# Reading an antibody interface with an EthD domain-containing protein

The target is a bacterial EthD domain-containing protein: MVKMTITFKRQEGMSIEAFKAYRRDVHAPLLFAIPEAKLIRRFVVSFPVDAPNWPEPSYDALVEAWFDTAEDMDALFFSENFRTKVDPDHVNFIDLSSVRRMIAEETVVVP

The starting binder is an antibody Fv, made of heavy (HC) and light (LC) chain variable domains: VH: QVQLVQSGAEVKKPGSSVKVSCKASGGTSKFYFIHWVRQAPGQGLEWIGRIIPVFDFINYNQKFKGRATITADKSTSTAYMELSSLRSEDTAVYYCARFDLLSPRSFQYWGQGTLVTVSS VL: QIQLTQSPSSLSASVGDRVTITCSASSSVGFVYWYQQKPGKAPKAWIYYASNLYSGVPSRFSGSGSGTDYTLTISSLQPEDFATYYCQQLYSLPFTFGGGTKVEIK

Numbering runs sequentially along each chain shown, not by an antibody scheme. Binder residues carry HC or LC, and unprefixed residues belong to the target.

The site has three parts. A loop from Q11 to M14 meets HC F57, HC N59 and LC L93. A largely nonpolar helical face, including A18, A21, Y22 and V26, meets HC F31, HC I52, HC F55, HC L101 and HC L102. Another helical region, from R83 to N92, meets light-chain aromatics along with HC F33 and HC R50.

Every structure here, and every gain, loss or lack of effect, is a computed estimate rather than a measurement. Each mutant is compared with the parent, the best design up to that point.

## HC L102->F

This change is predicted to be neutral, and the parent stays. In CDR-H3, HC L102 rests against V26, while phenylalanine also reaches P29 and L30. The nonpolar patch appears to have room for a ring, although wider contact brings no clear advantage here.

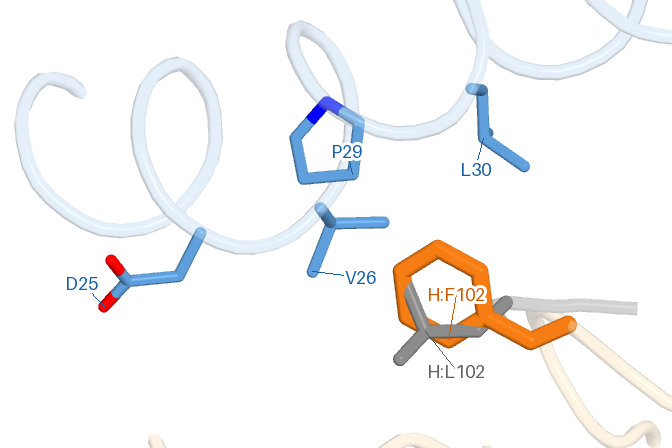
HC L102->F is shown with the old side chain in gray, the new one in orange, and target D25, V26, P29 and L30 in blue. Dashes in these pictures mark polar contacts in a single prediction; the discussion ignores those that don't recur across predictions.

## HC F31->R / HC L102->Y / LC L90->F

The mutant is predicted to be strongly deleterious and is dropped. In the parent, HC F31 covers D25 and V26, HC L102 meets V26, and LC L90 grazes V91. The model cannot place the mutant reliably, so its contacts are unknown. Polar groups around V26 may be costly to bury, but no single change can be blamed.

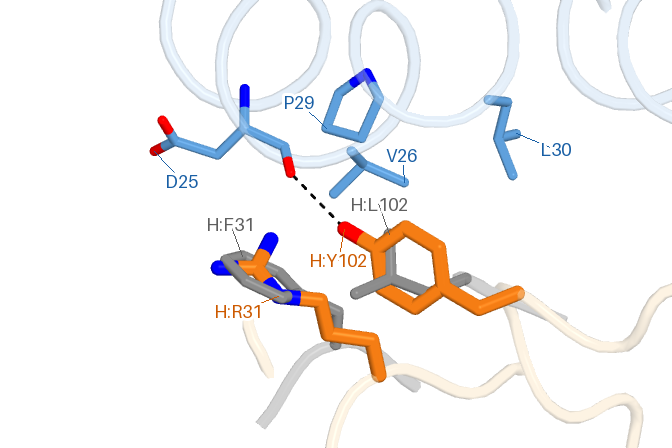
HC L102->Y and HC F31->R appear beside target D25, V26, P29 and L30.

## HC F57->L / HC L102->F

By the model, this mutant is far less likely to bind, and it is set aside. HC F57 in CDR-H2 lies across Q11, G13 and M14 in the parent, but the mutant has no dependable docked structure. Since HC L102->F is neutral alone, suspicion falls on leucine at HC 57 or on the pairing.

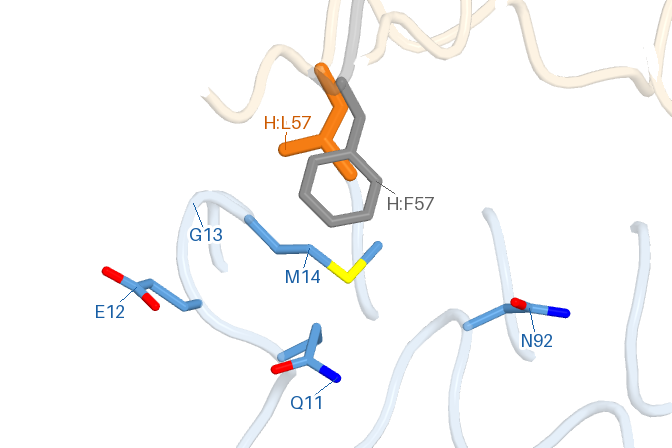
HC F57->L is shown with target Q11, E12, G13, M14 and N92.

## HC F57->I

Isoleucine is predicted to destabilize the complex, so the parent is retained. It keeps the contact with M14 but gives up Q11 and G13, and nearby HC F55 loses A18. A side chain that branches close to the backbone may sit awkwardly against this loop and shift its neighbors.

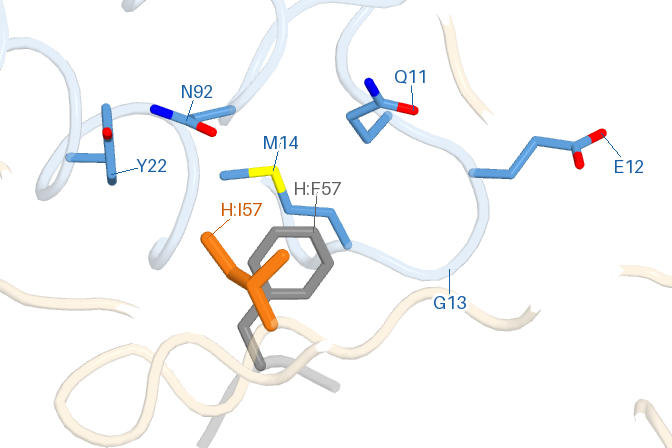
HC F57->I appears with the target's Q11 to M14 loop, Y22 and N92.

## HC F55->M / HC F57->I / LC G30->Y

Together these changes are predicted to be very harmful, and none is kept. In the parent, HC F55 spans A18, A21, Y22 and V26, HC F57 lies on the target loop, and LC G30 only brushes R83. No trustworthy binding arrangement emerges for the mutant. It includes the already unfavorable HC F57->I, and the effects of the other changes cannot be separated.

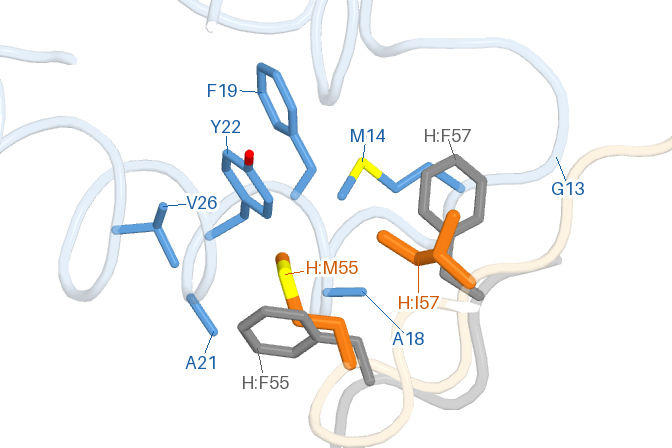
HC F55->M and HC F57->I are laid onto the parent's pose, with target M14, A18, A21, Y22 and V26 among the residues drawn.

## HC F55->Y

This single change is predicted to destabilize the complex severely and is rejected. HC F55 in CDR-H2 sits against A18, A21, Y22 and V26, whereas the tyrosine mutant cannot be docked with confidence. Tyrosine adds only a hydroxyl. A plausible reading is that this group must shed water on a nonpolar surface without finding a hydrogen-bond partner, or simply lacks room.

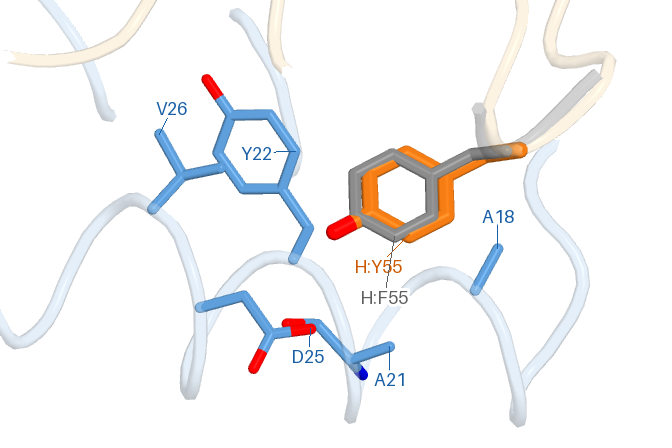
HC F55->Y is shown against target A18, A21, Y22, D25 and V26.

## HC I52->L / HC R105->L

The pair is predicted to be beneficial, and the mutant becomes the parent. HC L52 contacts Y22 as isoleucine does, and neither residue at HC 105 holds a steady contact with the target. Elsewhere, LC Y49 picks up P88. A better fit at Y22 or the removal of a charge from CDR-H3 could be responsible, but the contacts do not decide between them.

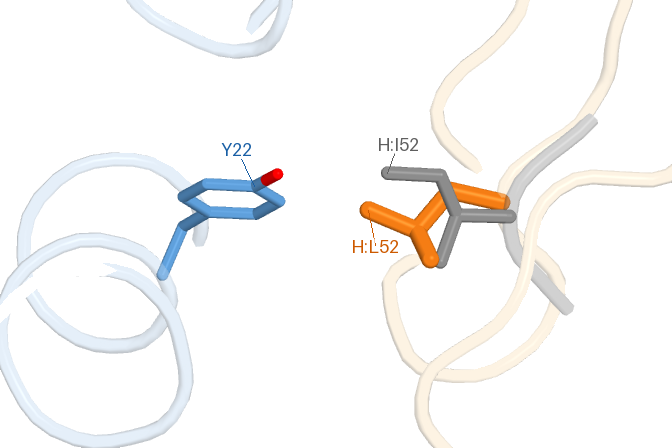
HC I52->L appears next to target Y22.

## HC L52->I / LC F31->Y / LC F95->M

The model finds this mutant less likely to bind, so the parent stands. Restored HC I52 only skims Y22 and N92. LC Y31 keeps the parent's contact with P88, while LC M95 loses a faint one with V91. HC F55 regains V26, but looser packing at Y22 and V91 may outweigh that.

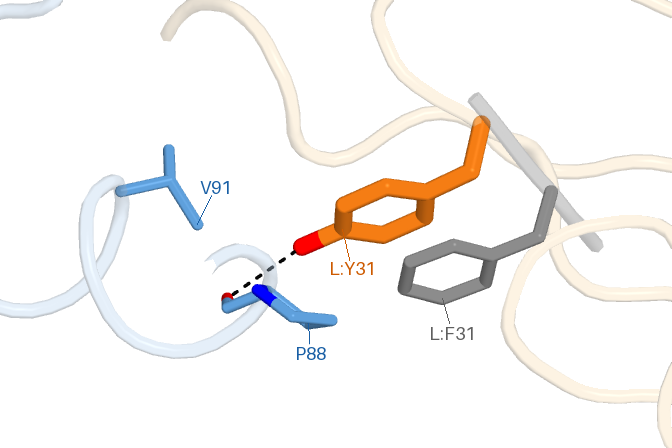
LC F31->Y is shown with target P88 and V91.

## HC F55->L / LC Y91->W

These changes are predicted to be harmless, but with no clear gain they are not carried forward. HC L55 holds A18 and Y22 and lets go of A21. In CDR-L3, LC W91 leans on L96 just as tyrosine does. In this pairing, at least, HC 55 does not seem to need an aromatic ring.

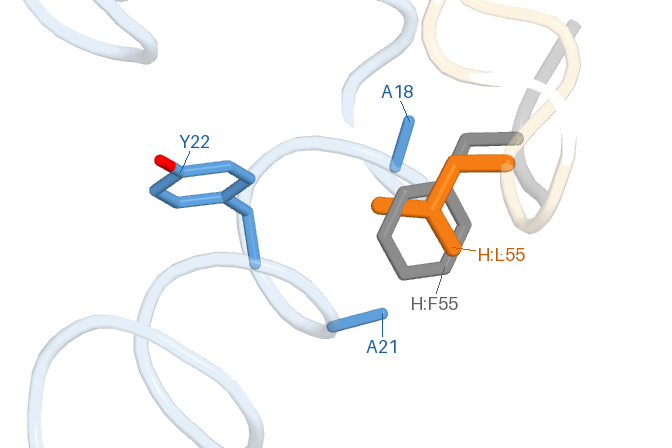
HC F55->L appears against target A18, A21 and Y22.

## HC F57->A

Alanine is predicted to stabilize the complex and joins the parent. HC A57 touches only M14, giving up Q11 and G13, while framework residue HC K65 gains a salt bridge with E12.

Isoleucine loses the same loop contacts with the opposite outcome, albeit in an earlier parent, so that loss cannot explain both results. Perhaps a methyl group is small enough to let the target loop settle against the antibody, while a branched chain obstructs it without offering the ring's flat surface.

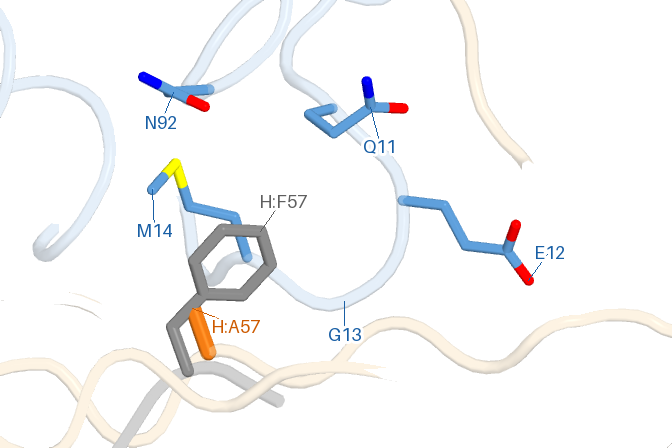
HC F57->A is shown with target Q11, E12, G13, M14 and N92.

## HC F55->P / HC I58->L

The predicted effect is neutral, and the parent is unchanged. Proline, compact and nonpolar, keeps the contacts of HC F55 with A18, A21 and Y22. Where HC I58 brushes E12 and G13, HC L58 forms a backbone-to-backbone hydrogen bond with G13. However, the HC K65 salt bridge to E12 disappears, and the gain and loss may cancel.

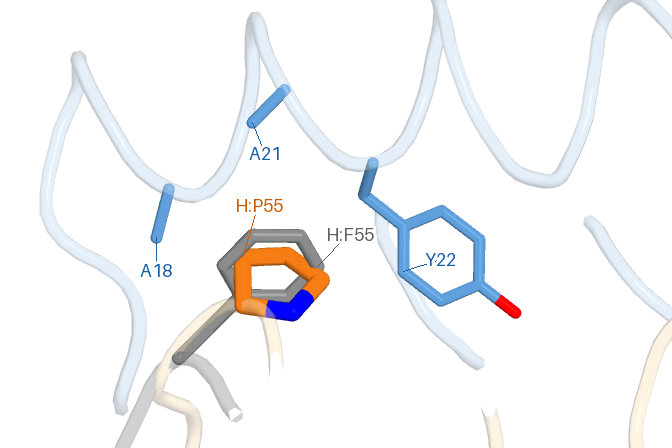
HC F55->P appears with target A18, A21 and Y22.

## HC D56->H / LC N52->T

This mutant is predicted to be helpful and takes over as the parent. The contacts do not explain why: HC 56 grazes G13 before and after, and LC 52 has no lasting target contact in either form. Removing a negative charge near the loop bearing E12 might help, but neither change is tested alone.

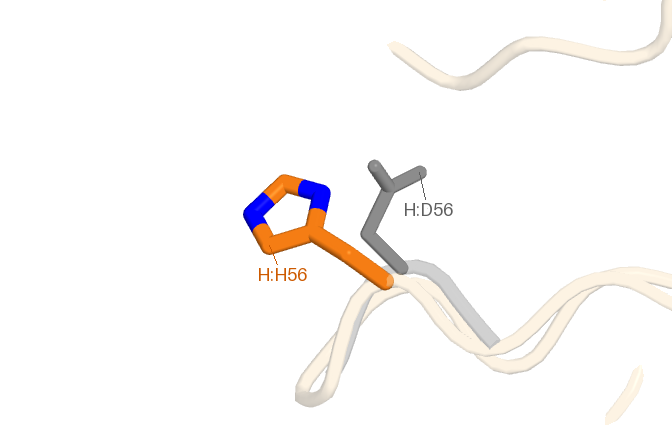
HC D56->H is shown with no target residue close enough to be drawn.

## HC A57->F / HC Q108->D

A large destabilization is predicted, and the mutant is discarded. HC F57 again spreads from M14 onto Q11 and G13, yet HC L102 loses P29 and L30, which it reaches in the current parent. HC 108 makes no steady contact either way. The result agrees with the earlier preference for alanine at HC 57, though the new charge in CDR-H3 may also contribute.

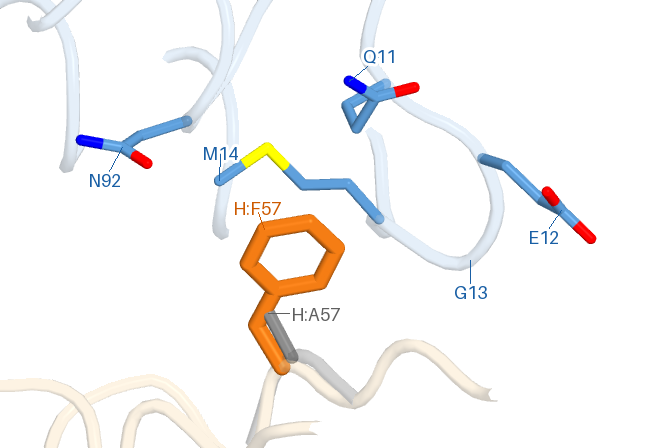
HC A57->F appears beside target Q11, E12, G13, M14 and N92.

## LC F31->W / LC L93->N

The combination is predicted to be highly deleterious and is not kept. In CDR-L1, LC W31 adds D87 to the existing contact with P88. In CDR-L3, LC N93 loses leucine's hold on Q11, and HC L102 also slips off P29. The larger ring may displace the antibody, or the shorter, polar asparagine may remove useful packing.

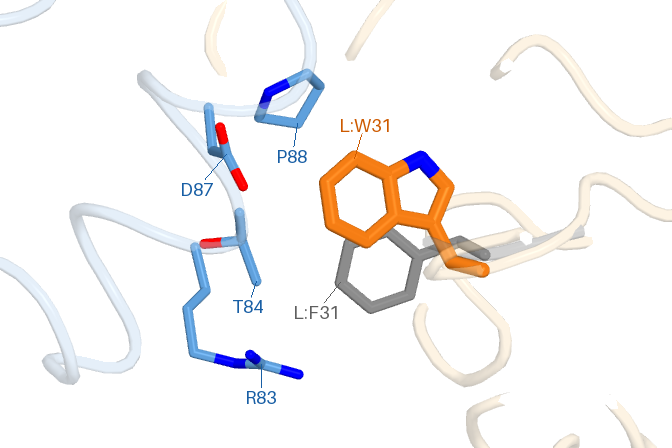
LC F31->W is shown with target R83, T84, D87 and P88.

## HC F99->Q / HC L102->F / LC Y91->S

This mutant is more likely to bind, by the model, and all three changes pass into the parent. HC F102 covers V26, P29 and L30, as leucine already does. HC 99 has no steady contact before or after, and LC S91 merely brushes V91 and L96 where tyrosine presses on L96.

Elsewhere, HC L105 gains P88 as LC Y49 loses it, and LC F31 gains T84. Removing the rings at HC 99 and LC 91 may let the loops repack. HC L102->F is neutral alone in the starting design, so the gain cannot simply be assigned to it.

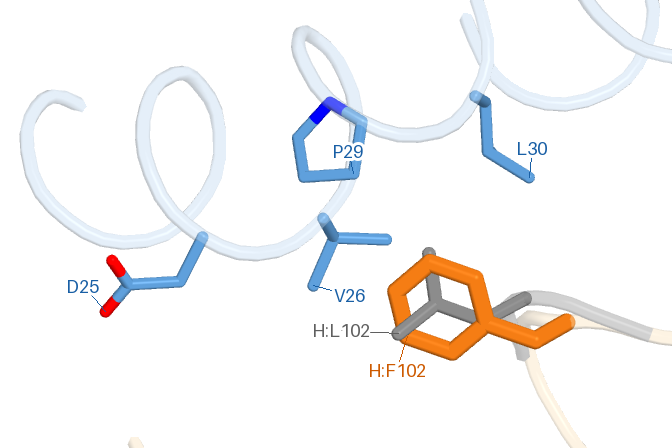
HC L102->F appears against target D25, V26, P29 and L30.

## HC H56->D / HC A57->L

These changes are predicted to be very harmful, leaving the parent in place. HC D56 loses histidine's light touch on G13, while HC L57 reaches G13 as well as M14. The parent's hydrogen bonds from HC I58 to the G13 backbone and from HC R50 to the V91 backbone both vanish, and HC F55 leaves A18. Branched bulk at HC 57 may again be displacing CDR-H2, though the restored charge could share the blame.

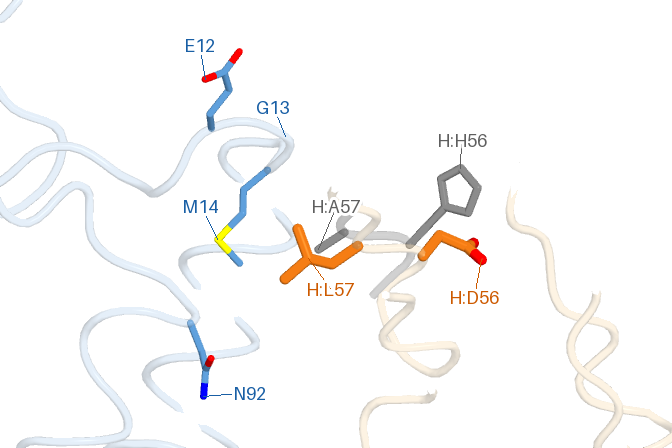
HC A57->L and HC H56->D are shown with target E12, G13, M14 and N92.

## HC F33->D / LC Y49->F

The model makes this mutant far less likely to bind, and it is dropped. In the parent, HC F33 lies against N92, and LC Y49 both contacts T84 and hydrogen-bonds to its backbone. The mutant yields no reliable complex. Burying an aspartate or deleting the tyrosine hydroxyl could each be costly.

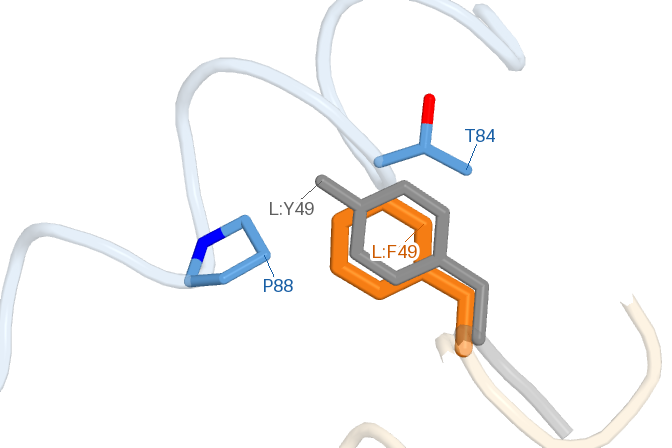
LC Y49->F appears with target T84 and P88.

## LC F95->R

Arginine is predicted to be strongly deleterious and is rejected. LC F95 in CDR-L3 rests on V91. LC R95 instead hydrogen-bonds to N92, and HC R50 loses its bond to the V91 backbone. The new bond probably cannot repay the lost nonpolar packing and the cost of another positive charge where HC R50 already engages N92.

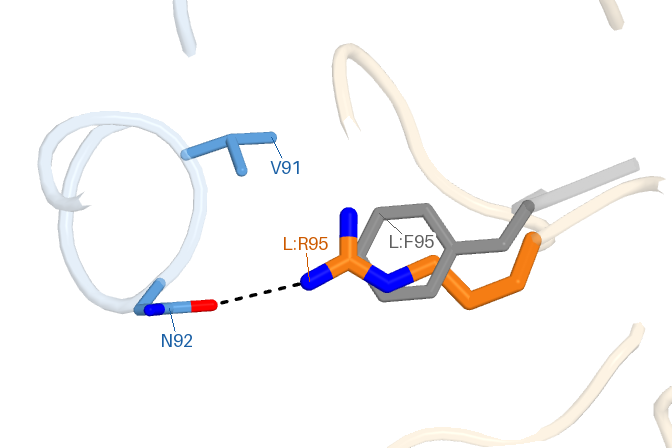
LC F95->R is shown beside target V91 and N92.

## The final design

The best design overall is the parent produced by HC F99->Q / HC L102->F / LC Y91->S: VH: QVQLVQSGAEVKKPGSSVKVSCKASGGTSKFYFIHWVRQAPGQGLEWIGRILPVFHAINYNQKFKGRATITADKSTSTAYMELSSLRSEDTAVYYCARQDLFSPLSFQYWGQGTLVTVSS VL: QIQLTQSPSSLSASVGDRVTITCSASSSVGFVYWYQQKPGKAPKAWIYYASTLYSGVPSRFSGSGSGTDYTLTISSLQPEDFATYYCQQLSSLPFTFGGGTKVEIK

It also carries HC I52->L / HC D56->H / HC F57->A / HC R105->L / LC N52->T. By the model, it is far more likely to bind than the starting antibody, and its interface is predicted with confidence.

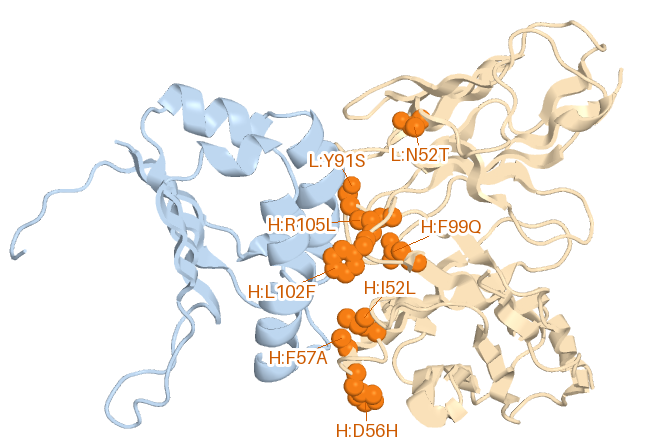
The final complex is shown with the target in pale blue, the binder in pale orange, and side chains that differ from the start as orange spheres.

## What this target wants from a binder

On the helical face from A18 to L30, the predictions favor nonpolar cover, supplied by HC F31, HC L52, HC F55, HC L101 and HC F102. Leucine or phenylalanine serves at HC 102. HC 55 tolerates leucine or proline in the pairings tried, but tyrosine is strongly disfavored.

At the Q11 to M14 loop, they favor alanine at HC 57 over a ring or a branched chain. Around it, HC I58 and HC N59 hydrogen-bond to the target backbone, HC K65 pairs with E12, and LC L93 contacts Q11.

From R83 to N92, they favor hydrogen-bond donors set among hydrophobic side chains. HC R50 bonds to V91 and N92, and LC Y49 to T84, while HC F33, HC L105, LC F31 and LC F95 provide the packing. Of these positions, only LC 95 is tested alone.

The predictions argue against putting arginine on V91, and against adding bulk merely to touch more of the target, since a local gain often comes with losses elsewhere in the interface.